# What Does This Synthetase Surface Ask of a Binder?

How does a small protein hold a surface that is greasy in one place and charged in the next? The target is alanyl-tRNA synthetase from Moabitevirus, perhaps a single domain of it; enzymes of this family attach alanine to its matching tRNA. Its site mixes oily side chains, such as Phe44, Leu52 and Ile67, with acids such as Asp11, Glu14 and Glu61 and bases such as Lys16, Arg48 and Lys70. A binder must bury grease against grease and set each charge opposite its partner.

The binder is a 77-residue helical minibinder. Structures and binding outcomes alike are computed here, not measured.

Target sequence: MYSELSRRNEDVIESKMSEPRQKRMEVVGYKMEVTSMYSGNQVFPGDRLFELKATHGVPLEISVAAILNKGKVIDWGQFIEQARRNKFWDFQILDMITNAVQDAGTDPDYIAGVVERTKFYMLKNPLLNKSK

Starting binder, the first template: NPEPEGELTPEEERMAKGALALFAELEGISEKEFERRIEASGIDIETFKRQLAAKLKNRKASSAKEIISAIMKVLEQ

Predicted structure:
């Protein structure tokens, strides 16, 4: 449960976790299309994240929680493209991402930001039914 | 809270191995080094895998934050 008073008066508790929270707000919440601006060790590959889910069966929310706890940025665009290659429809991918960030226990602003940028990514990079 | 029993199924083994690989990667260490740290803390690696797989399968009983917190305690040495 998040509150403004708790944030101000008990910043010691939030300060123990504030580095991951602040990094999430700056690094992942609003910058999906600019994740390439970060160094490679700050960005967790989205295709690797998909593999953990699809091949190993690691629940997506667990992987997301662990990655964000380390203050890393997730390349959700790579996750979307890998899921597309594996025959998931965009609405299924959006549901997977939405449920994962909700169940990982992230804050509402991060959830809303990831959901909105996922929709934006899909709009700007539509799944084309082209032969390769 | 019941202890997991028996040998890991192939699905549980893949899940536990995938999670261990992820956590080792996030710590910047090899899986072997992660396993060494688990055993140095007094936990048999097969027991750790069984418990991890059980927690991952029974997520209703354990939140993502609780599972990550438990793992971070092991990795703190």
């Amino acid at each position: 449960m998040y509150s403004e008073l708790s944030r101000r008066n008990e910043d010691v508790i939030e300060s123990k976790m504030s580095e991951p929270r602040q990094k999430r707000m700056e690094v992942v919440g609003y910058k999906m299309e600019v994740t390439s601006m970060y160094s490679g060790n700050q960005v967790f590959p989205g295709d690797r994240l998909f593999e953990l889910k699809a091949t190993h069966g690691v629940p997506l929310e667990i992987s997301v929680a662990a990655i964000l706890n380390k203050g890393k940025v997730i390349d959700w665009g790579q996750f979307i493209e890998q899921a597309r290659r594996n025959k998931f429809w965009d609405f299924q991918i959006l549901d997977m991402i939405t449920n994962a960030v909700q169940d990982a226990g992230t804050d509402p602003d991060y959830i809303a930001g990831v959901v909105e940028r996922t929709k934006f990514y899909m709009l700007k990079n539509p799944l084309l039914n082209k032969s390769k | 809270n019941p202890e997991p029993e028996g040998e890991l199924t192939p699905e549980e083994e893949r899940m536990a191995k995938g999670a261990l690989a992820l956590f080792a990667e996030l710590e910047g260490i090899s899986e072997k080094e992660f396993e060494r740290r688990i055993e140095a803390s007094g936990i048999d690696i097969e027991t750790f895998k069984r418990q991890l797989a059980a927690k991952l399968k029974n997520r209703k009983a354990s939140s993502a934050k609780e599972i990550i917190s438990a793992i971070m305690k092991v990795l703190e040495q």

Each candidate carries two substitutions and is compared with the template, the best design so far.

## Glu25 to Leu with Ala64 to Arg

Which direction does predicted binding move with Glu25 to Leu, on helix 1, and Ala64 to Arg, on helix 4? Downward, and by a large margin; the template stays. Glu25 pairs its charge with the target's Arg48 and lies against Phe44. Leu25 touches both but cannot form the salt bridge. Arg64 gains contact with the target's Glu61 and Ile62, where Ala64 made only slight contact, while the binder's Lys65 loses its hydrogen bond to the backbone of Gly105. The lost polar links may contribute, though they hardly explain so large a fall.

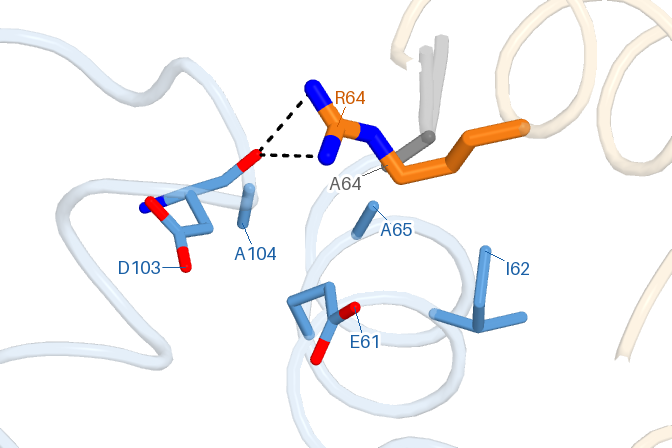
Ala64 to Arg, with the old side chain in gray, the new one in orange and the target's Glu61, Ile62, Ala65, Asp103 and Ala104 in blue. Each close-up shows one of several predicted models, with close polar atoms joined by dashes; the description keeps to bonds found in a majority of the models.

## Arg14 to Tyr with Ile68 to Leu

Is the candidate with Arg14 to Tyr, on helix 1, and Ile68 to Leu, on helix 4, a weaker or stronger predicted partner for the target? Weaker, it appears, so the template is kept. Arg14 rests on the target's His56, and Tyr14 only grazes His56 and Thr55. Leu68 still meets Ala65, Ala66 and Asn69, just as Ile68 does. The visible loss is therefore at position 14, but the two substitutions are not tested apart.

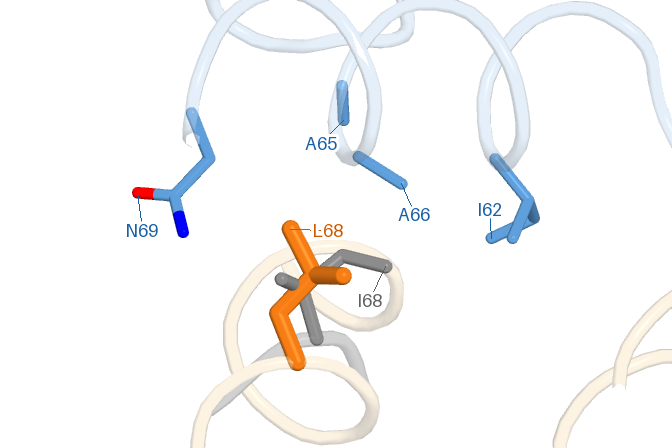
Ile68 to Leu beside the target's Ile62, Ala65, Ala66 and Asn69.

## Leu56 to Met with Lys65 to Gln

Is predicted binding worse or better with Leu56 to Met, on helix 3, and Lys65 to Gln, on helix 4? Better, and both substitutions enter the template. Met56 covers the target's Pro59 and Ile62 as Leu56 did. At 65, lysine's hydrogen bond to the backbone of Gly105 gives way to two from glutamine, one to Asn69 and one to the backbone of Ala104. Perhaps an uncharged polar side chain suits this polar edge, though the pair shares the credit.

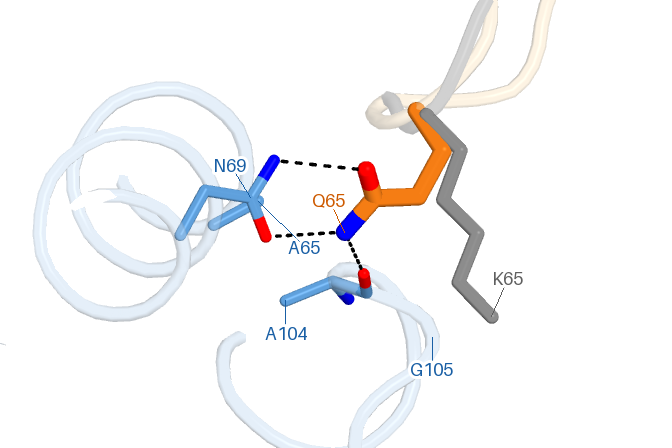
Lys65 to Gln beside the target's Ala65, Asn69, Ala104 and Gly105.

## Ala19 to Ser with Leu22 to Thr

Which direction does predicted binding move with Ala19 to Ser and Leu22 to Thr, both on helix 1? Steeply downward, and the template stands. Residue 19 merely brushes the target's Val58 before and after. Leu22 sits among the target's Phe44, Leu52 and Ser63; Thr22 keeps only Leu52. The binder also settles in a shifted position, where Ile43, Phe48 and Gln51 find new contacts with the target's Val12, Ile13 and Glu10. Those gains do not rescue the score, perhaps because the shorter, more polar threonine fills the greasy site poorly.

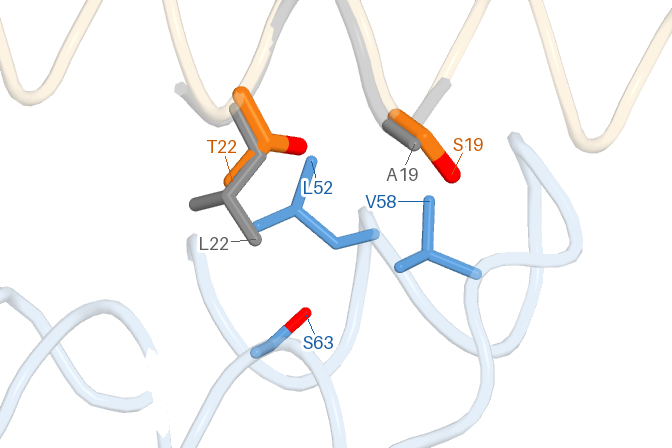
Leu22 to Thr and Ala19 to Ser, the old binder laid onto the new pose, with the target's Leu52, Val58 and Ser63.

## Leu26 to Ile with Arg59 to Tyr

Is the candidate with Leu26 to Ile, on helix 1, and Arg59 to Tyr, in a loop, a weaker or stronger predicted partner? Much weaker, it appears; the template is unchanged. Ile26 keeps Phe44, Ala66, Lys70 and Lys72 of the target but loses Ile67. Arg59 forms a salt bridge with the target's Glu61, which Tyr59 replaces with a hydrogen bond while adding contact with Ile62. Elsewhere, Arg14 leaves His56 and Gln65 drops its bond to Asn69. Losing a charge pair may hurt, but the pair of substitutions hides how much each matters.

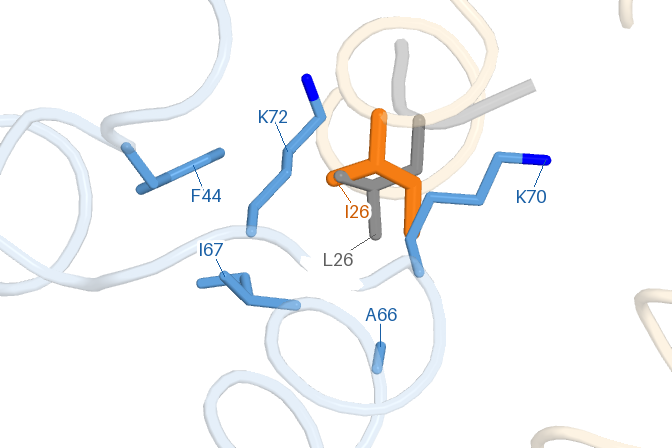
Leu26 to Ile beside the target's Phe44, Ala66, Ile67, Lys70 and Lys72.

## Ile68 to Val with Met72 to Phe

Is predicted binding worse or better with Ile68 to Val and Met72 to Phe, both on helix 4? Better, and both join the template. Val68 keeps the target's Ala65 and Ala66 and adds Asn69. Met72 hardly reaches Lys70, whereas Phe72 lies on Ala66, Asn69 and Lys70. The binder shifts, bringing Ile43 to Val12, Phe48 to Ile13 and Gln51 to Asp11, at the cost of Gln65's bond to Asn69 and Leu26's contact with Lys70. A broad aromatic ring plausibly covers this mixed patch better, though the credit belongs to the pair.

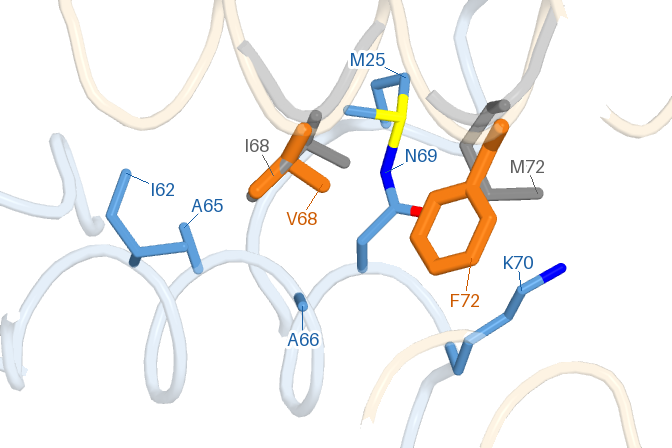
Ile68 to Val and Met72 to Phe, the old binder laid onto the new pose, with the target's Met25, Ile62, Ala65, Ala66, Asn69 and Lys70.

## Gly42 to Tyr with Lys55 to Tyr

Which direction does predicted binding move with Gly42 to Tyr, in a loop, and Lys55 to Tyr, on helix 3? Downward, and the template holds. Residue 42 has no steady target contact either way. Lys55 forms salt bridges with the target's Asp11 and Glu14 and also touches Ile13 and Met17; Tyr55 touches only Ile62. The binder shifts, and Ile43, Phe48 and Gln51 lose their contacts. The likely reason is that neutral tyrosine cannot answer two acids.

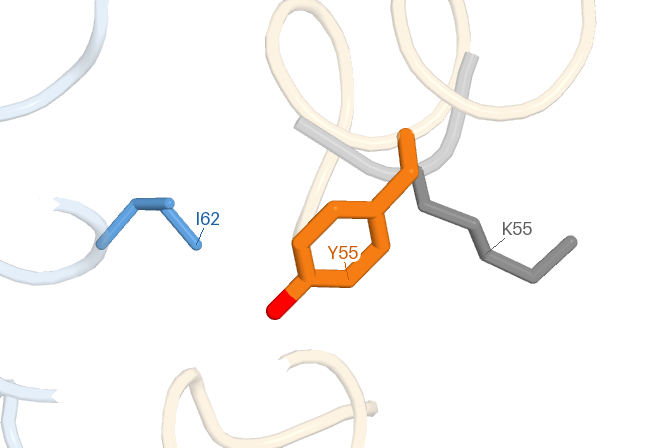
Lys55 to Tyr, the old binder laid onto the new pose, with the target's Ile62.

## Leu22 to Lys with Ala64 to Val

Is the candidate with Leu22 to Lys, on helix 1, and Ala64 to Val, on helix 4, a weaker or stronger predicted partner? Far weaker, it appears, so the template remains. Yet the contacts look healthy: Lys22 keeps the target's Phe44, Leu52 and Ser63 and adds a hydrogen bond to Ser63, while Val64 adds Ala104 to Glu61 and Ile62. One loss is Lys73's bond to the backbone of Lys16. Placing a charge against greasy neighbors may carry a cost that a list of contacts does not show.

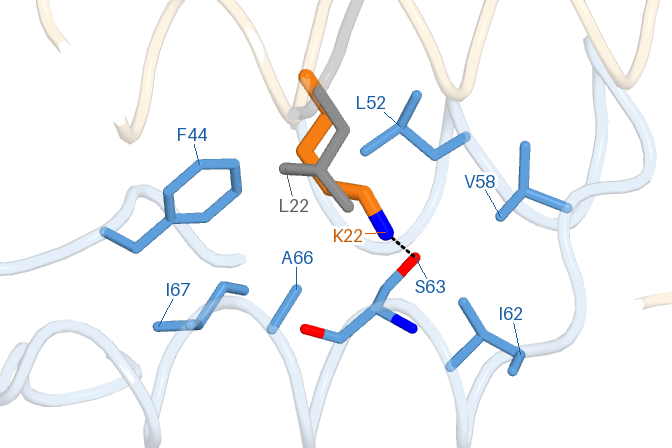
Leu22 to Lys beside the target's Phe44, Leu52, Val58, Ile62, Ser63, Ala66 and Ile67.

## Val68 to Arg with Val74 to Asp

Is predicted binding worse or better with Val68 to Arg and Val74 to Asp, both on helix 4? Far worse, and the template is kept. Val68 covers the target's Ala65, Ala66 and Asn69; Val74 covers Val12 and Lys16. Neither replacement keeps a steady contact, and in the shifted pose Ile43, Phe48 and Gln51 let go as well. Two charged side chains are probably poor substitutes for two greasy ones, though their separate costs are unknown.

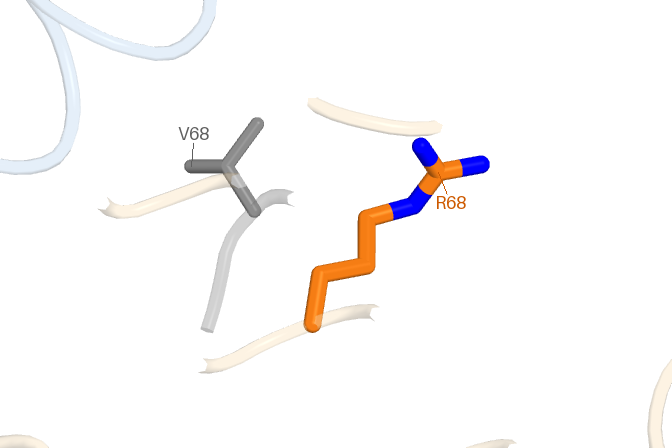
Val68 to Arg, the old binder laid onto the new pose, with no target residue close enough to be drawn.

## Ala19 to Gly with Glu25 to Pro

Which direction does predicted binding move with Ala19 to Gly and Glu25 to Pro, both on helix 1? Nowhere; it stays about flat, and the template is not replaced. Pro25 loses the salt bridge to the target's Arg48, and Gly19 only brushes Val58, as Ala19 does. Met15 gives up its backbone hydrogen bond to His56, but Arg14 gains one to the backbone of the same residue, plus contact with Thr55. These gains may offset the losses.

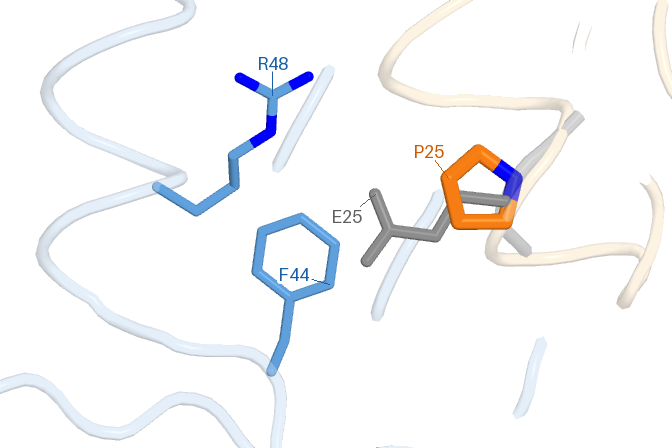
Glu25 to Pro beside the target's Phe44 and Arg48.

## Lys73 to Arg with Val74 to Ile

Is the candidate with Lys73 to Arg and Val74 to Ile, both near the end of helix 4, a weaker or stronger predicted partner? Apparently neither, and the template stays. Lys73 bonds to the backbone of the target's Lys16, Glu19 and Pro20; Arg73 keeps only the bond at Lys16. Ile74 still covers Lys16 but leaves Val12. Both swaps preserve the type of side chain, positive for positive and greasy for greasy, which may be why the losses cost so little.

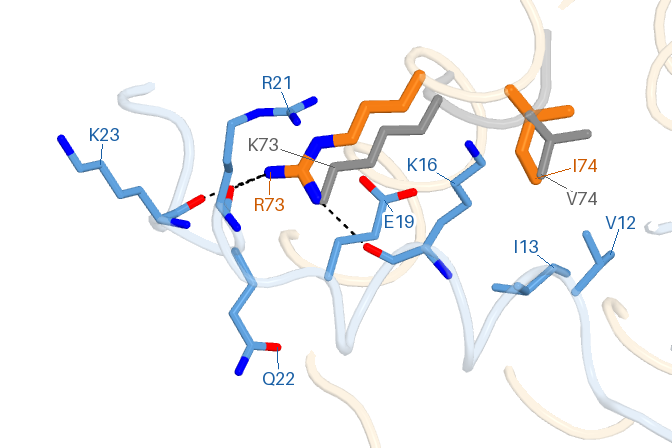
Lys73 to Arg and Val74 to Ile beside the target's Val12, Ile13, Lys16, Glu19, Arg21, Gln22 and Lys23.

## Glu27 to Lys with Ile71 to Leu

Is predicted binding worse or better with Glu27 to Lys, on helix 1, and Ile71 to Leu, on helix 4? Worse, and the template stands. Glu27 forms a salt bridge with the target's Lys70; Lys27 puts a second positive charge near it. Leu71 loses Ile71's contact with Ile13, and the shifted binder also loses the contacts of Ile43, Phe48 and Gln51. Repulsion between like charges is a reasonable suspect, but not an isolated one.

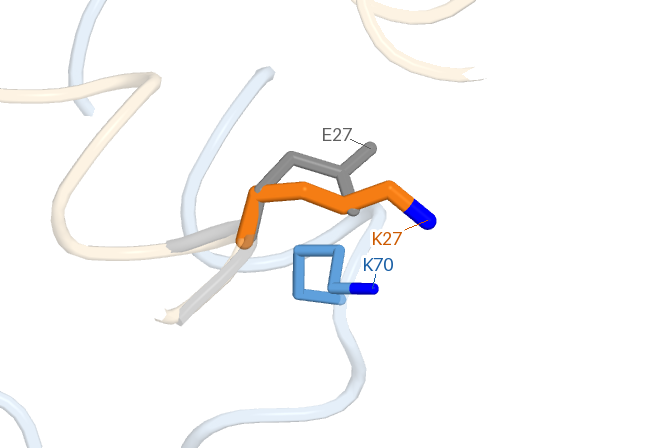
Glu27 to Lys beside the target's Lys70.

## Phe48 to Leu with Ala70 to Leu

Which direction does predicted binding move with Phe48 to Leu, on helix 3, and Ala70 to Leu, on helix 4? Downward, leaving the template in place. Phe48 touches the target's Ile13, while Ala70 nestles against Ile13, Lys16 and Met17. Both leucines end up without steady contact, and the pose shifts. Leucine is smaller than phenylalanine and larger than alanine, so either site may suffer from a mismatch in size.

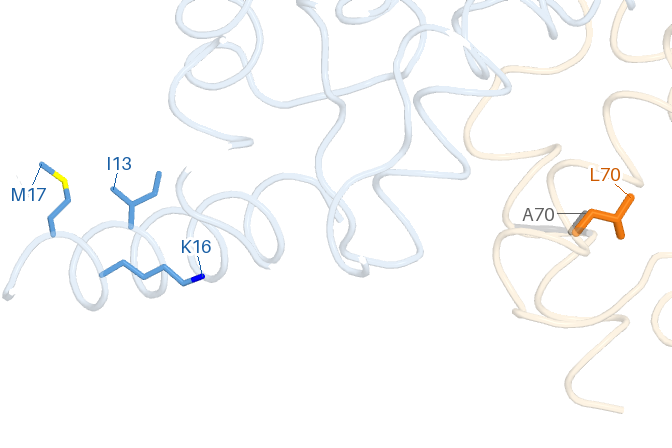
Ala70 to Leu beside the target's Ile13, Lys16 and Met17.

## Ala70 to Arg with Gln77 to Trp

Is the candidate with Ala70 to Arg, on helix 4, and Gln77 to Trp, in the tail, a weaker or stronger predicted partner? Weaker, it appears; the template is retained. Arg70 loses Ala70's contacts with the target's Ile13, Lys16 and Met17, and residue 77 has no steady contact before or after. The pose shifts again, freeing Ile43, Phe48 and Gln51. Arginine is bulky and shares Lys16's positive charge, and either trait could count against it.

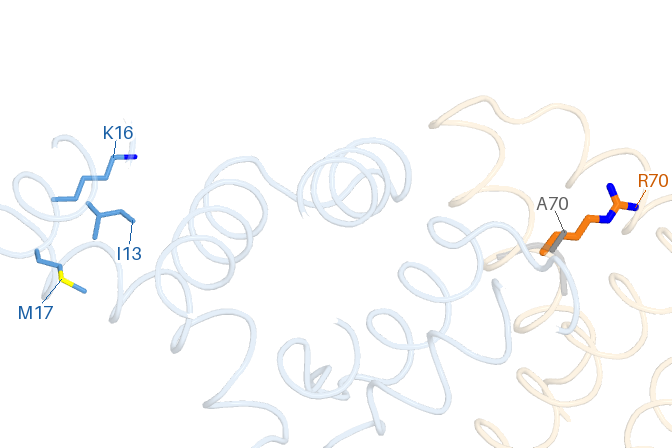
Ala70 to Arg beside the target's Ile13, Lys16 and Met17.

## Ser62 to Phe with Ser69 to Ile

Is predicted binding worse or better with Ser62 to Phe, in a loop, and Ser69 to Ile, on helix 4? Neither; it is about unchanged, and the template stays. Phe62 keeps the target's Met17 and adds Glu14. Ile69 only brushes Asn69, where Ser69 had no steady contact. Meanwhile Ala70 loses Met17. The modest gains and losses may simply balance.

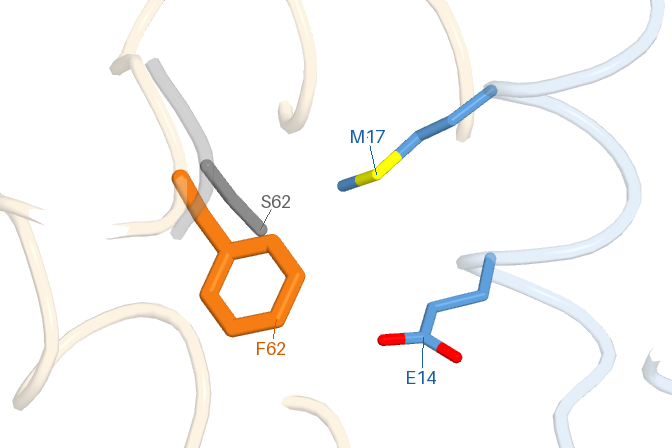
Ser62 to Phe beside the target's Glu14 and Met17.

## Leu22 to Asn with Lys55 to Leu

Which direction does predicted binding move with Leu22 to Asn, on helix 1, and Lys55 to Leu, on helix 3? Downward, so the template is kept. Asn22 holds on to the target's Phe44 and Leu52 but loses Ser63. Leu55 gives up the salt bridges to Asp11 and Glu14 and every other steady contact, and the pose shifts. The candidate puts a polar group near grease and removes a charge facing acids; either could plausibly weaken it.

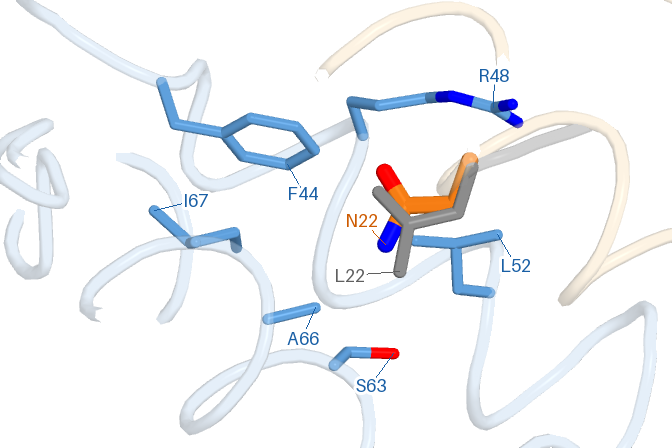
Leu22 to Asn beside the target's Phe44, Arg48, Leu52, Ser63, Ala66 and Ile67.

## Ile71 to Val with Val74 to Ile

Is the candidate with Ile71 to Val and Val74 to Ile, both on helix 4, a weaker or stronger predicted partner? Apparently neither, and the template remains. Val71 loses contact with the target's Ile13, and Ile74 keeps Lys16 but not Val12. All four side chains are greasy and of similar size, which may explain why so little changes.

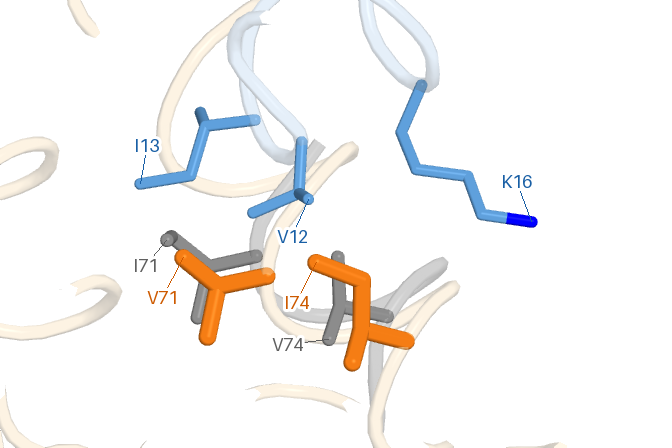
Val74 to Ile and Ile71 to Val beside the target's Val12, Ile13 and Lys16.

## Gln65 to Arg with Val68 to Thr

Is predicted binding worse or better with Gln65 to Arg and Val68 to Thr, both on helix 4? Worse, and the template stands. Arg65 bonds to the backbone of the target's Gly105 instead of Ala104. Thr68 keeps Ala65 and Ala66, gains Ile62 and loses Asn69. The pose shifts, and Ile43, Phe48 and Gln51 come away. Threonine is close to valine in size but more polar, a possible handicap beside the alanines.

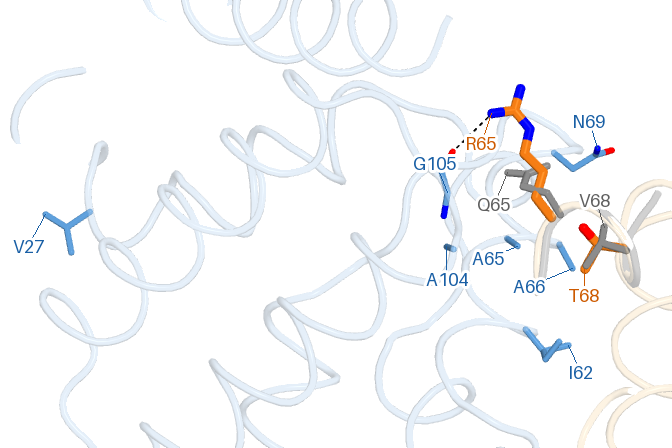
Val68 to Thr and Gln65 to Arg, the old binder laid onto the new pose, with the target's Val27, Ile62, Ala65, Ala66, Asn69, Ala104 and Gly105.

## Leu52 to Trp with Met56 to Ile

Which direction does predicted binding move with Leu52 to Trp and Met56 to Ile, both on helix 3? Downward, and the template is unchanged. The binder's Leu52 touches the target's Ile13; Trp52 leaves it and only skims Ile62. Ile56 keeps Pro59 and Ile62. The pose shifts, with the contacts of Ile43, Phe48 and Gln51 lost. Tryptophan may be too large for the space leucine fills.

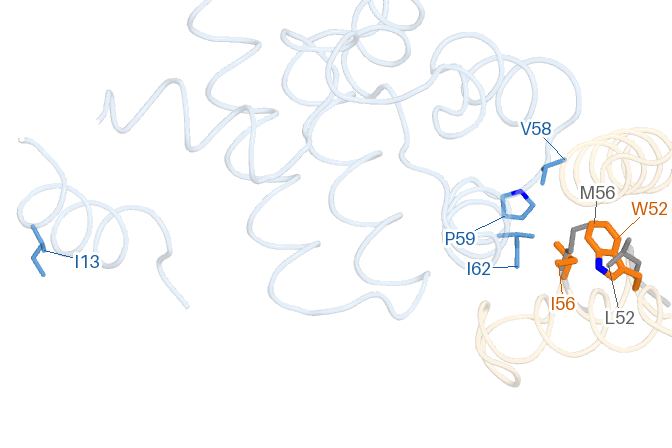
Met56 to Ile and Leu52 to Trp, the old binder laid onto the new pose, with the target's Ile13, Val58, Pro59 and Ile62.

## The design that remains

The best design is the template formed by Ile68 to Val with Met72 to Phe, built on Leu56 to Met with Lys65 to Gln. It is predicted to bind better than the starting design.

Final binder: NPEPEGELTPEEERMAKGALALFAELEGISEKEFERRIEASGIDIETFKRQLAAKMKNRKASSAQEIVSAIFKVLEQ

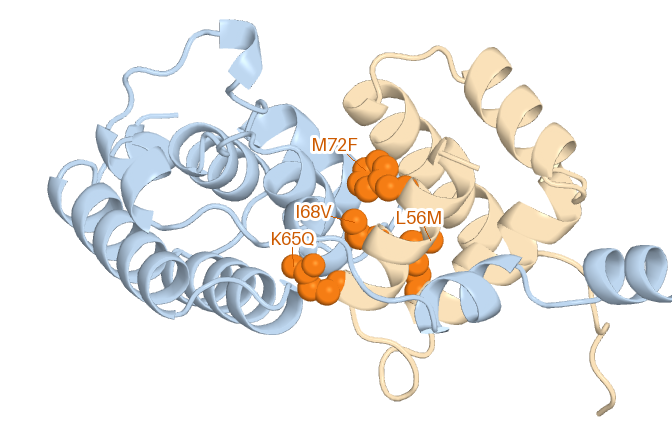
The whole final complex, target in pale blue and binder in pale orange, with the side chains that differ from the start as orange spheres.

## What this target wants from a binder

What do the predictions favor? On helix 1, they favor a greasy side chain at 22, facing the target's Phe44 and Leu52: threonine, asparagine and lysine all appear in weaker candidates. They also favor an acid at 27, opposite Lys70. Position 25 is less clear, since its salt bridge can vanish without a predicted cost.

On helix 3, they favor lysine at 55, facing Asp11 and Glu14; both neutral replacements come with losses. Leucine at 52 and phenylalanine at 48 look worth keeping, on thinner evidence.

On helix 4, they favor a compact, branched, greasy residue at 68, against Ala65 and Ala66. Valine sits there in the best design, while leucine, threonine and arginine all accompany losses. Alanine at 70 seems to need to stay small. An aromatic at 72 and glutamine at 65 each arrived in an improved pair. Positions 71 and 74 tolerate exchanges between valine and isoleucine, and 73 accepts either lysine or arginine.

What should be avoided? Charge or polarity against the greasy patches, bulk at 70, and like charge near Lys70. Contact lists also deserve caution, since a candidate can keep its contacts and still be predicted to bind far worse. And because every candidate changes two residues, these are leanings, not isolated effects.